# Shaping a minibinder against an MmcQ/YjbR family protein

The surface this binder covers combines a short helical turn, several strands and neighbouring loops, with aromatic and methionine side chains lying among charged ones. It belongs to an MmcQ/YjbR family DNA-binding protein from Bacillota, whose sequence here may represent a single domain. The minibinder is 87 residues long.

Target sequence: MTSADWIKEAIQEKAGVEMDFKLEWDAFRFLLFHKMFAMLGYNKEREPILTLKLPPEEGAWYREEYDFITEGYYMNKVHWISIRYEETDQQLLAELMDKSYEHFLRTLTKKQQQQIYELQHGK

Starting binder: GPVTADISEEYGRDPEFRAFIARLLRELAALRRRLTADELRARVLARLEGSGLVDELSVLQFDYPDRVVFGVLDRDQAEAATIRVPR

The predicted pose of the binder on its target:
Amino acid sequence: MTSADWIKEAIQEKAGVEMDFKLEWDAFRFLLFHKMFAMLGYNKEREPILTLKLPPEEGAWYREEYDFITEGYYMNKVHWISIRYEETDQQLLAELMDKSYEHFLRTLTKKQQQQIYELQHGK
Amino acid sequence: GPVTADISEEYGRDPEFRAFIARLLRELAALRRRLTADELRARVLARLEGSGLVDELSVLQFDYPDRVVFGVLDRDQAEAATIRVPR
Repeated sequence: MTSADWIKEAIQEKAGVEMDFKLEWDAFRFLLFHKMFAMLGYNKEREPILTLKLPPEEGAWYREEYDFITEGYYMNKVHWISIRYEETDQQLLAELMDKSYEHFLRTLTKKQQQQIYELQHGK
Repeated sequence: GPVTADISEEYGRDPEFRAFIARLLRELAALRRRLTADELRARVLARLEGSGLVDELSVLQFDYPDRVVFGVLDRDQAEAATIRVPR
């Protein structure tokens, strides 16, 4: 299984996540309630990247700490990072995907958050 | 081929947005032989930001041998438009 396949499986295991493929973007999108929080595609150099939404301070810290983590490719620089995921291990990727998902959940309406909670707890 | 766009259903309900996109497509058609893809993206971003019609937007760029595609996302990461510029 390729690193891209593992990422797709790991993100989709999170409650409420929908995935689609945007052919013209050559990218998979990962959405909660029709809002994108992650994108799996390529940068301008055609390197495979995972782009995630994070709290600004956490995103800044990860970009400073790891050279394979950059500002979000064509995204709002404050809120997004891009990861050259073939250059790191699954443990860090899982951590970042979890952080992104949990951060994005908190931006949803209270009703939407309750729906996700119910899915996570046996629904 | 022509410069085209798909406008999302929600943004397409706004005739001001539709007219703005139409003007933008004509501008891009006039510029596509003179500007790089990066410069075209910068123009799209500047025009949309200046319009105020899409709040806190992002302009994604997808390069192909025969065209560049721009995805326009609003503050909620919902797609407002997709613009195709043949080159």

At the outset, the binder's second strand lies against the target's Glu24, Trp25, Tyr74 and Met75, while a binder loop reaches the target's Lys35, Met36 and Trp80. All structures and binding effects here are predictions from computer-generated interfaces, not measurements. Every replacement is made in the binder, starting from the best design so far.

## Trial 1: Val69 to Arg

Val69, on the binder's third strand, only grazes the target's Glu24. Replacing it with Arg is predicted to destabilize the complex severely, and the change is dropped. No reliable binding arrangement emerges. Arg might seem a natural partner for Glu24, but Val suits strands well and may be supporting the binder's own fold.

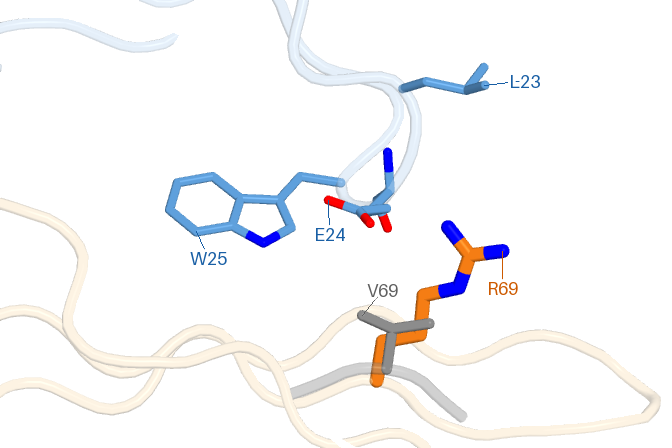
Val69 to Arg near the target's Leu23, Glu24 and Trp25, with the old side chain gray, the new one orange and target residues blue. Only one of the repeated predictions is pictured each time, with dashes for its possible hydrogen bonds; only those that persist from model to model count as bonds in the text.

## Trial 2: Leu60 to Ile, Val69 to Met, Arg84 to Gln

Leu60, on the second strand, rests against the target's Trp25, Tyr74 and Met75. Val69 brushes the target's Glu24, and Arg84, on the fourth strand, forms a salt bridge with it. Changed together, they underperform badly in silico and are discarded. The model again cannot place the binder with confidence. Losing Val69 is common to both trials, but reshaped hydrophobic packing or the removed charge could also contribute.

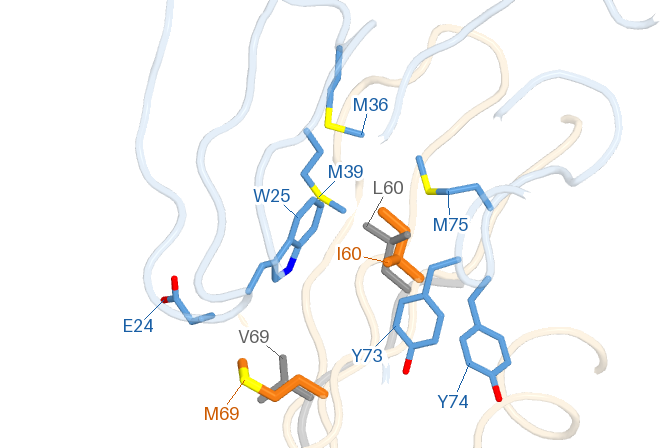
Leu60 to Ile and Val69 to Met, with target residues including Glu24, Trp25, Tyr74 and Met75.

## Trial 3: Arg41 to Glu

Arg41 extends from the third helix to lie against the target's Tyr74. With the charge reversed, predicted binding is about the same, so Arg stays. Glu41 touches the target's Met75 instead. The binder's Gln61 loses hold of Tyr74, while its Phe62 gains the target's Met39, suggesting that gains offset losses.

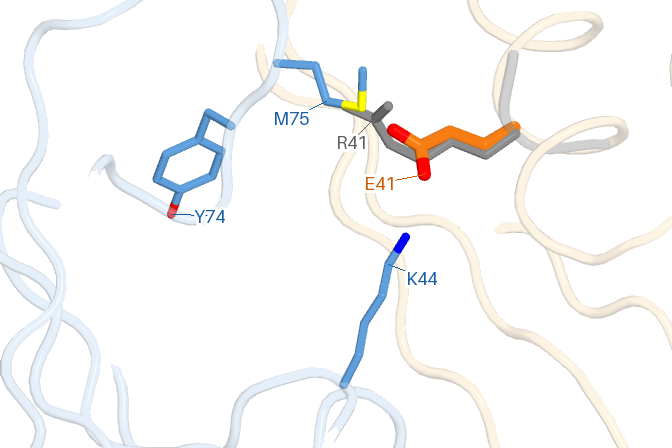
Arg41 to Glu beside the target's Lys44, Tyr74 and Met75.

## Trial 4: Tyr64 to Arg

Tyr64, on the second strand, leans on the target's Glu24 and hydrogen-bonds to its backbone. The Arg version is level by the score and is not adopted. It bonds to the backbone of both Leu23 and Glu24 on the target, so a quite different side chain can apparently do the same job.

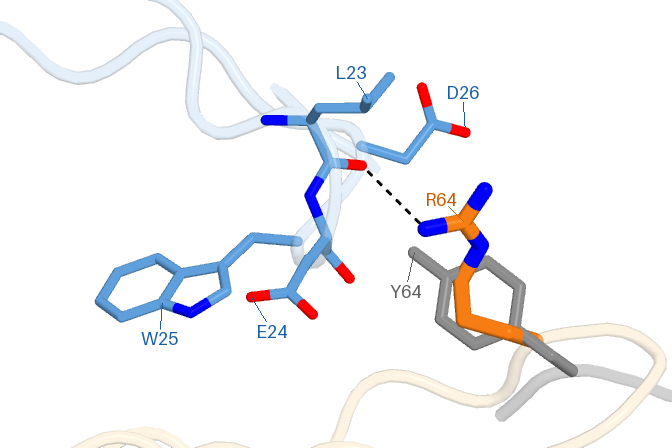
Tyr64 to Arg next to the target's Leu23, Glu24, Trp25 and Asp26.

## Trial 5: Leu57 to Pro

Leu57 sits in the loop before the second strand and makes no lasting contact with the target. Pro here is predicted to stabilize the complex, and this becomes the best design so far. Pro57 also stays clear of the target. Elsewhere, the binder's Asp76 gains a salt bridge to the target's Lys35, and its Gln61 loses a hydrogen bond to the target's Tyr74. Proline restricts backbone motion, so it may help set up the adjoining strand.

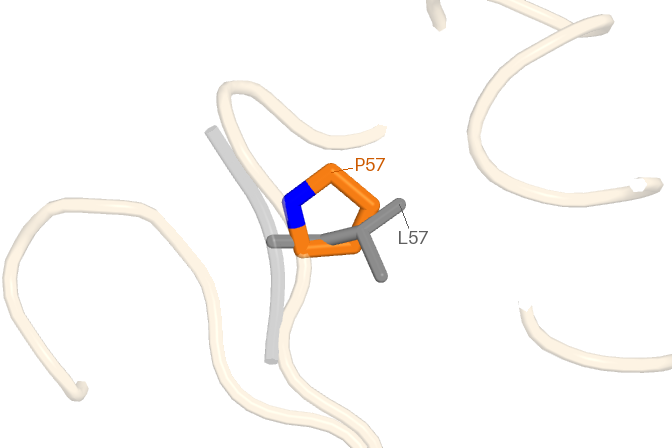
Leu57 to Pro, with no target residue near enough to be drawn.

## Trial 6: Asp14 to Asn

Asp14 is a loop residue without a persistent target contact. Neutralizing it leaves predicted binding essentially unchanged, and Asp is retained. Asn14 finds no partner either, and the binder's Leu73 and Thr82 lose contacts with the target's Trp25 at no evident cost.

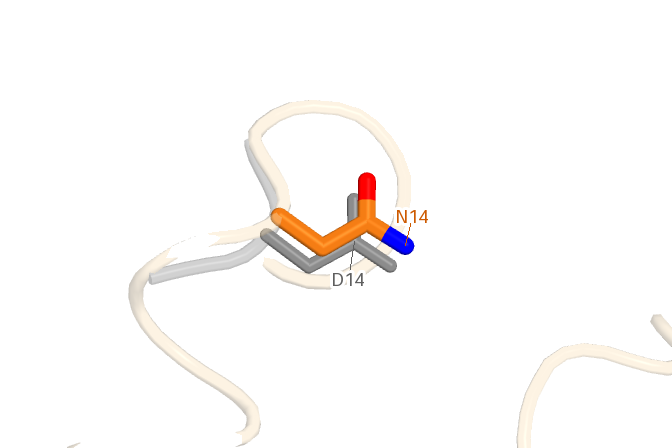
Asp14 to Asn, too far from the target for any of its residues to appear.

## Trial 7: Leu73 to Tyr

Leu73, on the third strand, nestles against the target's Trp25 and Met75. The Tyr variant is inferior by the score, so Leu remains. Tyr73 keeps Trp25, trades Met75 for Met36 and hydrogen-bonds to the target's Arg29. Meanwhile, the binder's Asp38 and Arg41 let go of the target's Lys44 and Tyr74. The larger ring may shift the binder enough to cost more than the new bond returns.

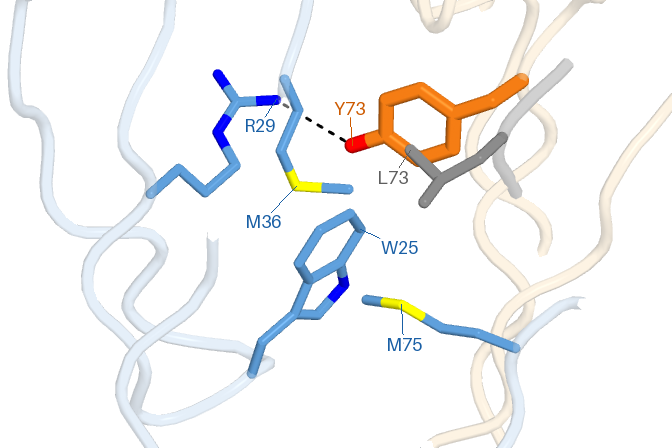
Leu73 to Tyr among the target's Trp25, Arg29, Met36 and Met75.

## Trial 8: Asp76 to Ala

Asp76, in the loop after the third strand, touches the target's Lys35 and pairs with its charge. Trimming it to Ala makes little difference in silico and is not carried forward. Ala76 still touches Lys35 without the salt bridge, which suggests that this charge pair contributes little.

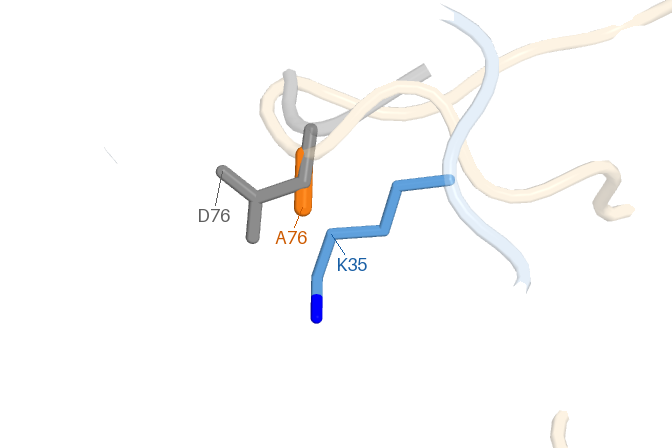
Asp76 to Ala beside the target's Lys35.

## Trial 9: Asp76 to Trp

The same loop Asp, paired with the target's Lys35, now becomes Trp. Predicted binding is far weaker, and Asp stays. The binder no longer has a dependable modelled position. Since Ala also removes the charge and is tolerated, bulk is the likelier problem.

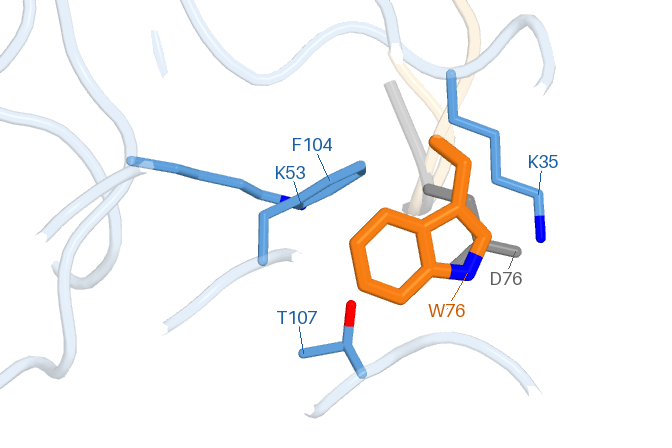
Asp76 to Trp with the target's Lys35, Lys53, Phe104 and Thr107.

## Trial 10: Glu56 to Lys

Glu56, in the loop before the second strand, just reaches the target's Asn76. Lys performs about equally in silico and is set aside. It makes no sustained target contact, so charge here seems to matter little in this design.

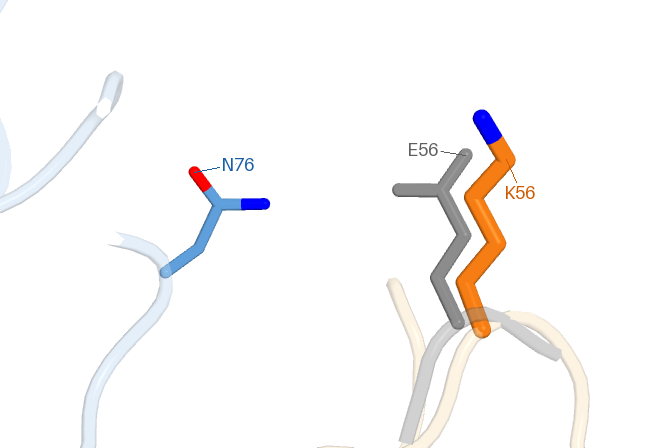
Glu56 to Lys near the target's Asn76.

## Trial 11: Arg84 to His

Arg84 lies along the target's Glu24, forming a salt bridge from the fourth strand. With His, the complex is predicted to be about as stable, and Arg is kept. His84 has no regular contact with the target, so this salt bridge appears dispensable when nothing else is replaced.

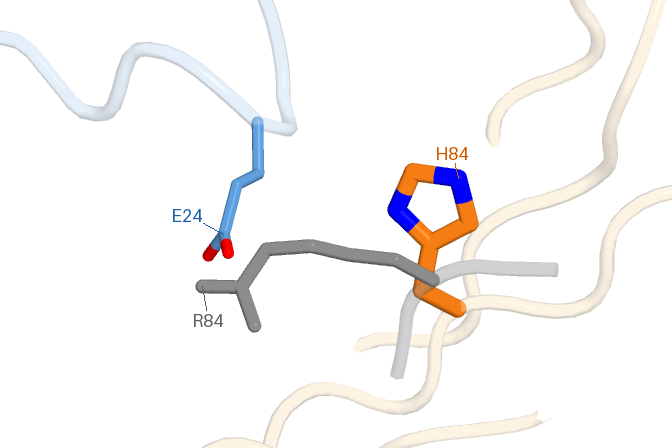
Arg84 to His beside the target's Glu24.

## Trial 12: Gln61 to Val, Tyr64 to Lys, Arg75 to Asp

On the second strand, Gln61 rests on the target's Tyr74 and Tyr64 bonds to the backbone of its Glu24. The binder's loop residue Arg75 skims the target's Lys53. The combination underperforms in silico and is dropped. Val61, Lys64 and Asp75 all preserve those contacts, though the binder's Glu79 and Thr82 lose touch with the target's Trp25. The contacts do not reveal which replacement is responsible.

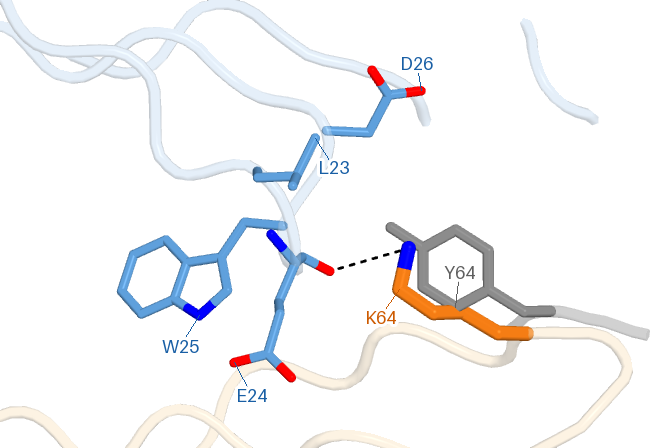
Tyr64 to Lys next to the target's Leu23, Glu24, Trp25 and Asp26.

## Trial 13: Glu16 to Arg, Arg34 to Leu, Gln77 to Gly

Glu16 and Arg34, in the second helix, have no stable target contacts. Gln77, in a loop, presses against the target's Met36 and Trp80 and makes a backbone-to-backbone hydrogen bond with Met36. Predicted binding is far stronger, and all three replacements enter the best design so far.

Arg16 and Leu34 remain off the interface, while Gly77 keeps the backbone bond without the side-chain packing. The binder's Arg41 now bonds to the backbone of the target's Tyr74, Glu56 bonds to the target's His79, and Ser58 meets the target's Met75. The salt bridge to the target's Lys35 disappears. Gly may let the loop settle more comfortably, or the helix changes may help the fold, but these effects cannot be separated.

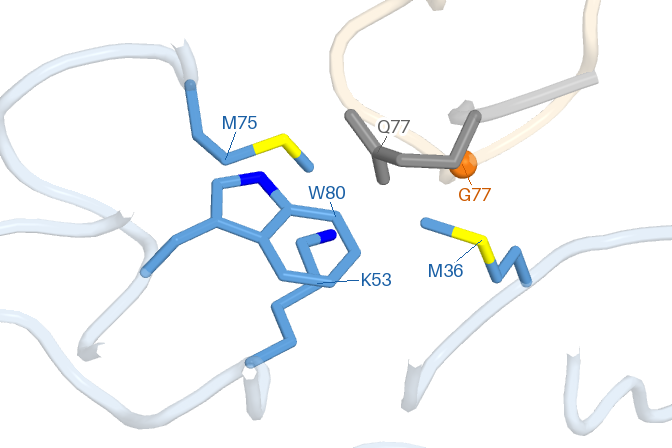
Gln77 to Gly among the target's Met36, Lys53, Met75 and Trp80.

## Trial 14: Ser58 to Tyr, Ala78 to Glu, Arg84 to His

Ser58, on the second strand, touches the target's Met75 and bonds to the backbone of its Asn76. The loop residue Ala78 grazes the target's His34 and Lys35, and Arg84 pairs with the target's Glu24. This set is predicted to destabilize the complex and is not kept.

Tyr58 reaches the target's Trp80 but gives up the Asn76 bond, and the binder's Val59 loses a backbone bond with the target's Tyr74. Glu78 adds nothing, and His84 touches Glu24 without a salt bridge. As His84 alone was tolerated earlier, suspicion falls on the other replacements, perhaps with Tyr58 displacing the strand.

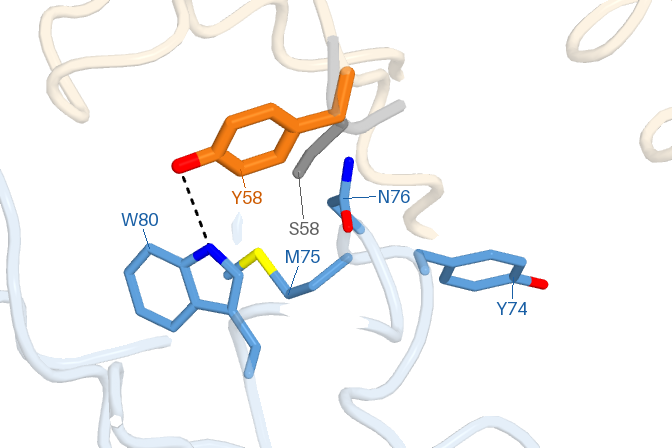
Ser58 to Tyr with the target's Tyr74, Met75, Asn76 and Trp80.

## Trial 15: Thr82 to Asn

Thr82, on the fourth strand, makes only glancing contact with the target's Lys22, Glu24 and Trp25. The Asn variant outperforms it in silico and becomes the best design so far. Asn82 hydrogen-bonds to both Glu24 and Trp25. Its amide reaches farther than Thr's hydroxyl, which probably explains the gain, even though the binder's Val59 and Leu73 lose contacts with the target's Tyr74 and Trp25, respectively.

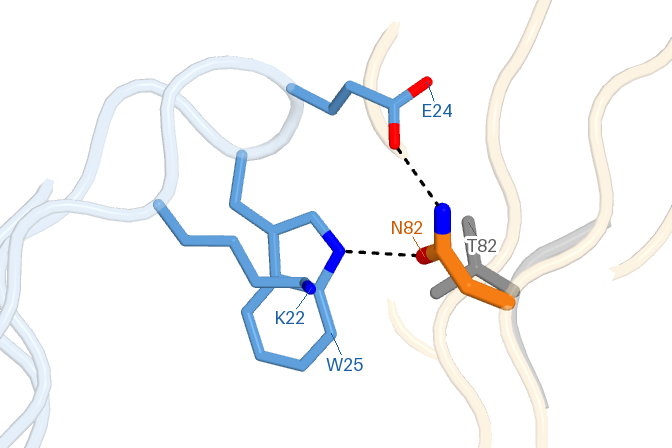
Thr82 to Asn beside the target's Lys22, Glu24 and Trp25.

## Trial 16: Glu56 to Met, Tyr64 to Phe, Arg84 to Gln

Glu56 hydrogen-bonds from its loop to the target's His79. From their strands, Tyr64 bonds to the backbone of the target's Glu24 and Arg84 pairs with its side chain. The resulting design is markedly inferior by the score and is discarded. Met56 and Gln84 barely reach their former partners, and Phe64 touches Glu24 but has no hydroxyl to bond with. The binder's Asn82 also loses its bond to Glu24. Stripping polar contacts from this target residue all at once is a plausible cause.

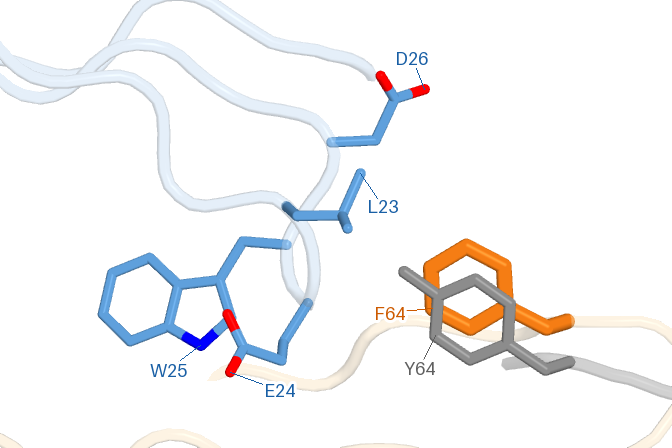
Tyr64 to Phe next to the target's Leu23, Glu24, Trp25 and Asp26.

## Trial 17: Tyr64 to Gln

Here only Tyr64 changes, the strand residue bonded to the backbone of the target's Glu24. Predicted binding holds steady, and Tyr stays. Gln64 preserves the bond, and the binder's Arg67 picks up a salt bridge to Glu24. As with Arg at position 64, a hydrogen-bond donor seems sufficient without a ring.

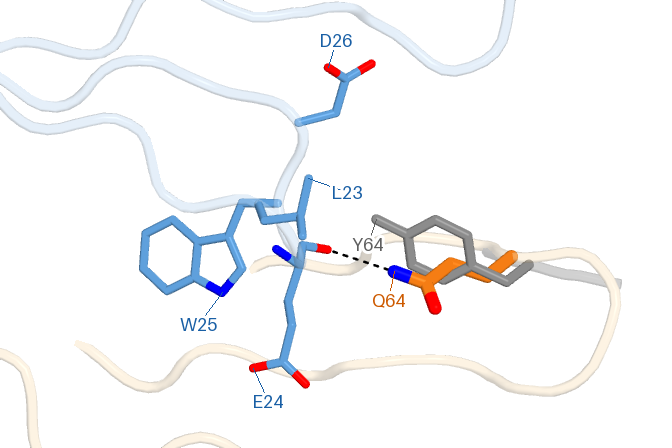
Tyr64 to Gln near the target's Leu23, Glu24, Trp25 and Asp26.

## Trial 18: Glu56 to Asn, Val59 to Leu, Tyr64 to Trp

Glu56 bonds to the target's His79. On the second strand, Val59 brushes the target's Tyr74 and Tyr64 bonds to the backbone of its Glu24. The variant ties in silico and is not adopted. Asn56 loses the His79 bond, and Leu59 stays marginal. Trp64, another donor, keeps the backbone bond and leans on the target's Glu24 and Asp26. Either the His79 bond matters little or the added packing compensates.

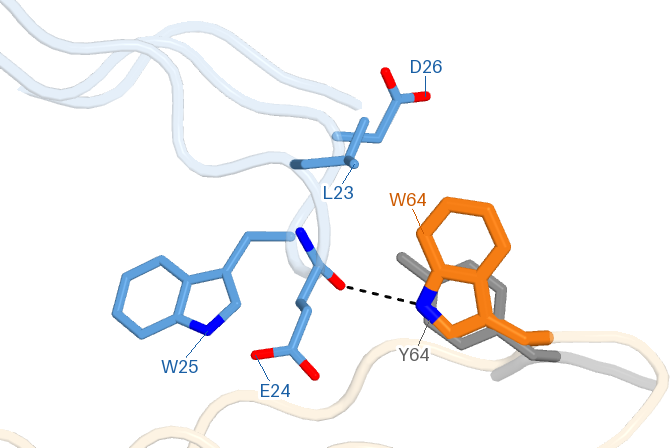
Tyr64 to Trp alongside the target's Leu23, Glu24, Trp25 and Asp26.

## Trial 19: Gln61 to Lys, Ala78 to Asp, Arg84 to Ile

Gln61 lies against the target's Tyr74, the loop residue Ala78 skims the target's His34 and Lys35, and Arg84 forms its salt bridge with the target's Glu24. Together, the replacements are predicted to destabilize the complex greatly, and none is kept. Lys61 gains a hydrogen bond to Tyr74 and Asp78 a salt bridge to Lys35, while Ile84 hardly reaches Glu24. The contacts do not account for so large a drop, since losing the Glu24 salt bridge was tolerated earlier.

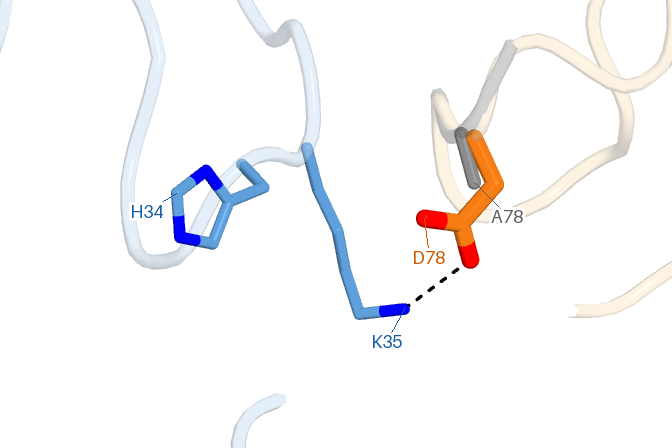
Ala78 to Asp beside the target's His34 and Lys35.

## The final design

The best design overall comes from trial 15 and carries Glu16 to Arg, Arg34 to Leu, Leu57 to Pro, Gln77 to Gly and Thr82 to Asn. Its predicted binding is far stronger than the starting design's, and its interface is modelled with confidence.

Final binder: GPVTADISEEYGRDPRFRAFIARLLRELAALRRLLTADELRARVLARLEGSGLVDEPSVLQFDYPDRVVFGVLDRDGAEAANIRVPR

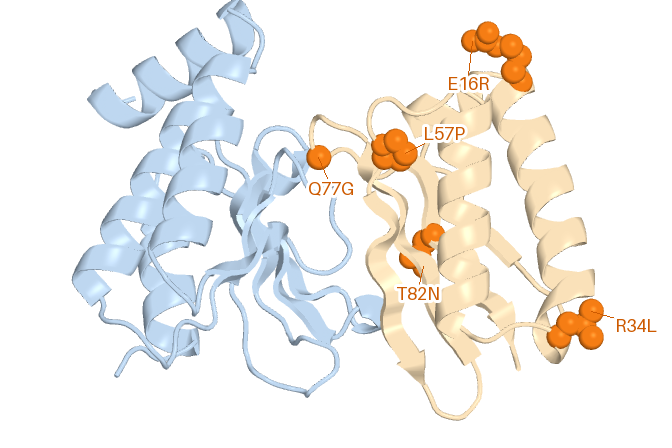
The whole final complex, with the target pale blue, the binder pale orange and side chains that differ from the start as orange spheres.

## What this target wants from a binder

The predictions favor hydrophobic side chains over the target's Trp25, Met39 and Met75, supplied by the binder's Leu60, with Phe62 also against Trp25. The binder's Arg41 and Gln61 cover the target's Tyr74, although Arg41 is replaceable.

Around the target's Glu24, they favor hydrogen bonding. Asn at binder position 82 engages both Glu24 and Trp25, and position 64 accepts donors as different as Tyr, Arg and Gln. Salt bridges link the binder's Asp38 to the target's Lys44, Glu79 to the target's Lys22 and Arg29, and Arg84 to Glu24. Those removed singly, at positions 76 and 84, appear optional.

The favored design also has compact residues where it meets the target's backbone, with Ser58 at Asn76 and Gly77 at Met36. Pro57 helps without touching the target, whereas Gly77 is supported only together with Arg16 and Leu34.

The predictions argue against Arg in place of Val69, Tyr at 73, Trp at 76 and removing several polar contacts around the target's Glu24 together. Acidic residues at binder position 78 and replacements of Gln61 appear only in combinations that fare worse, so they call for caution, although neither is tested alone.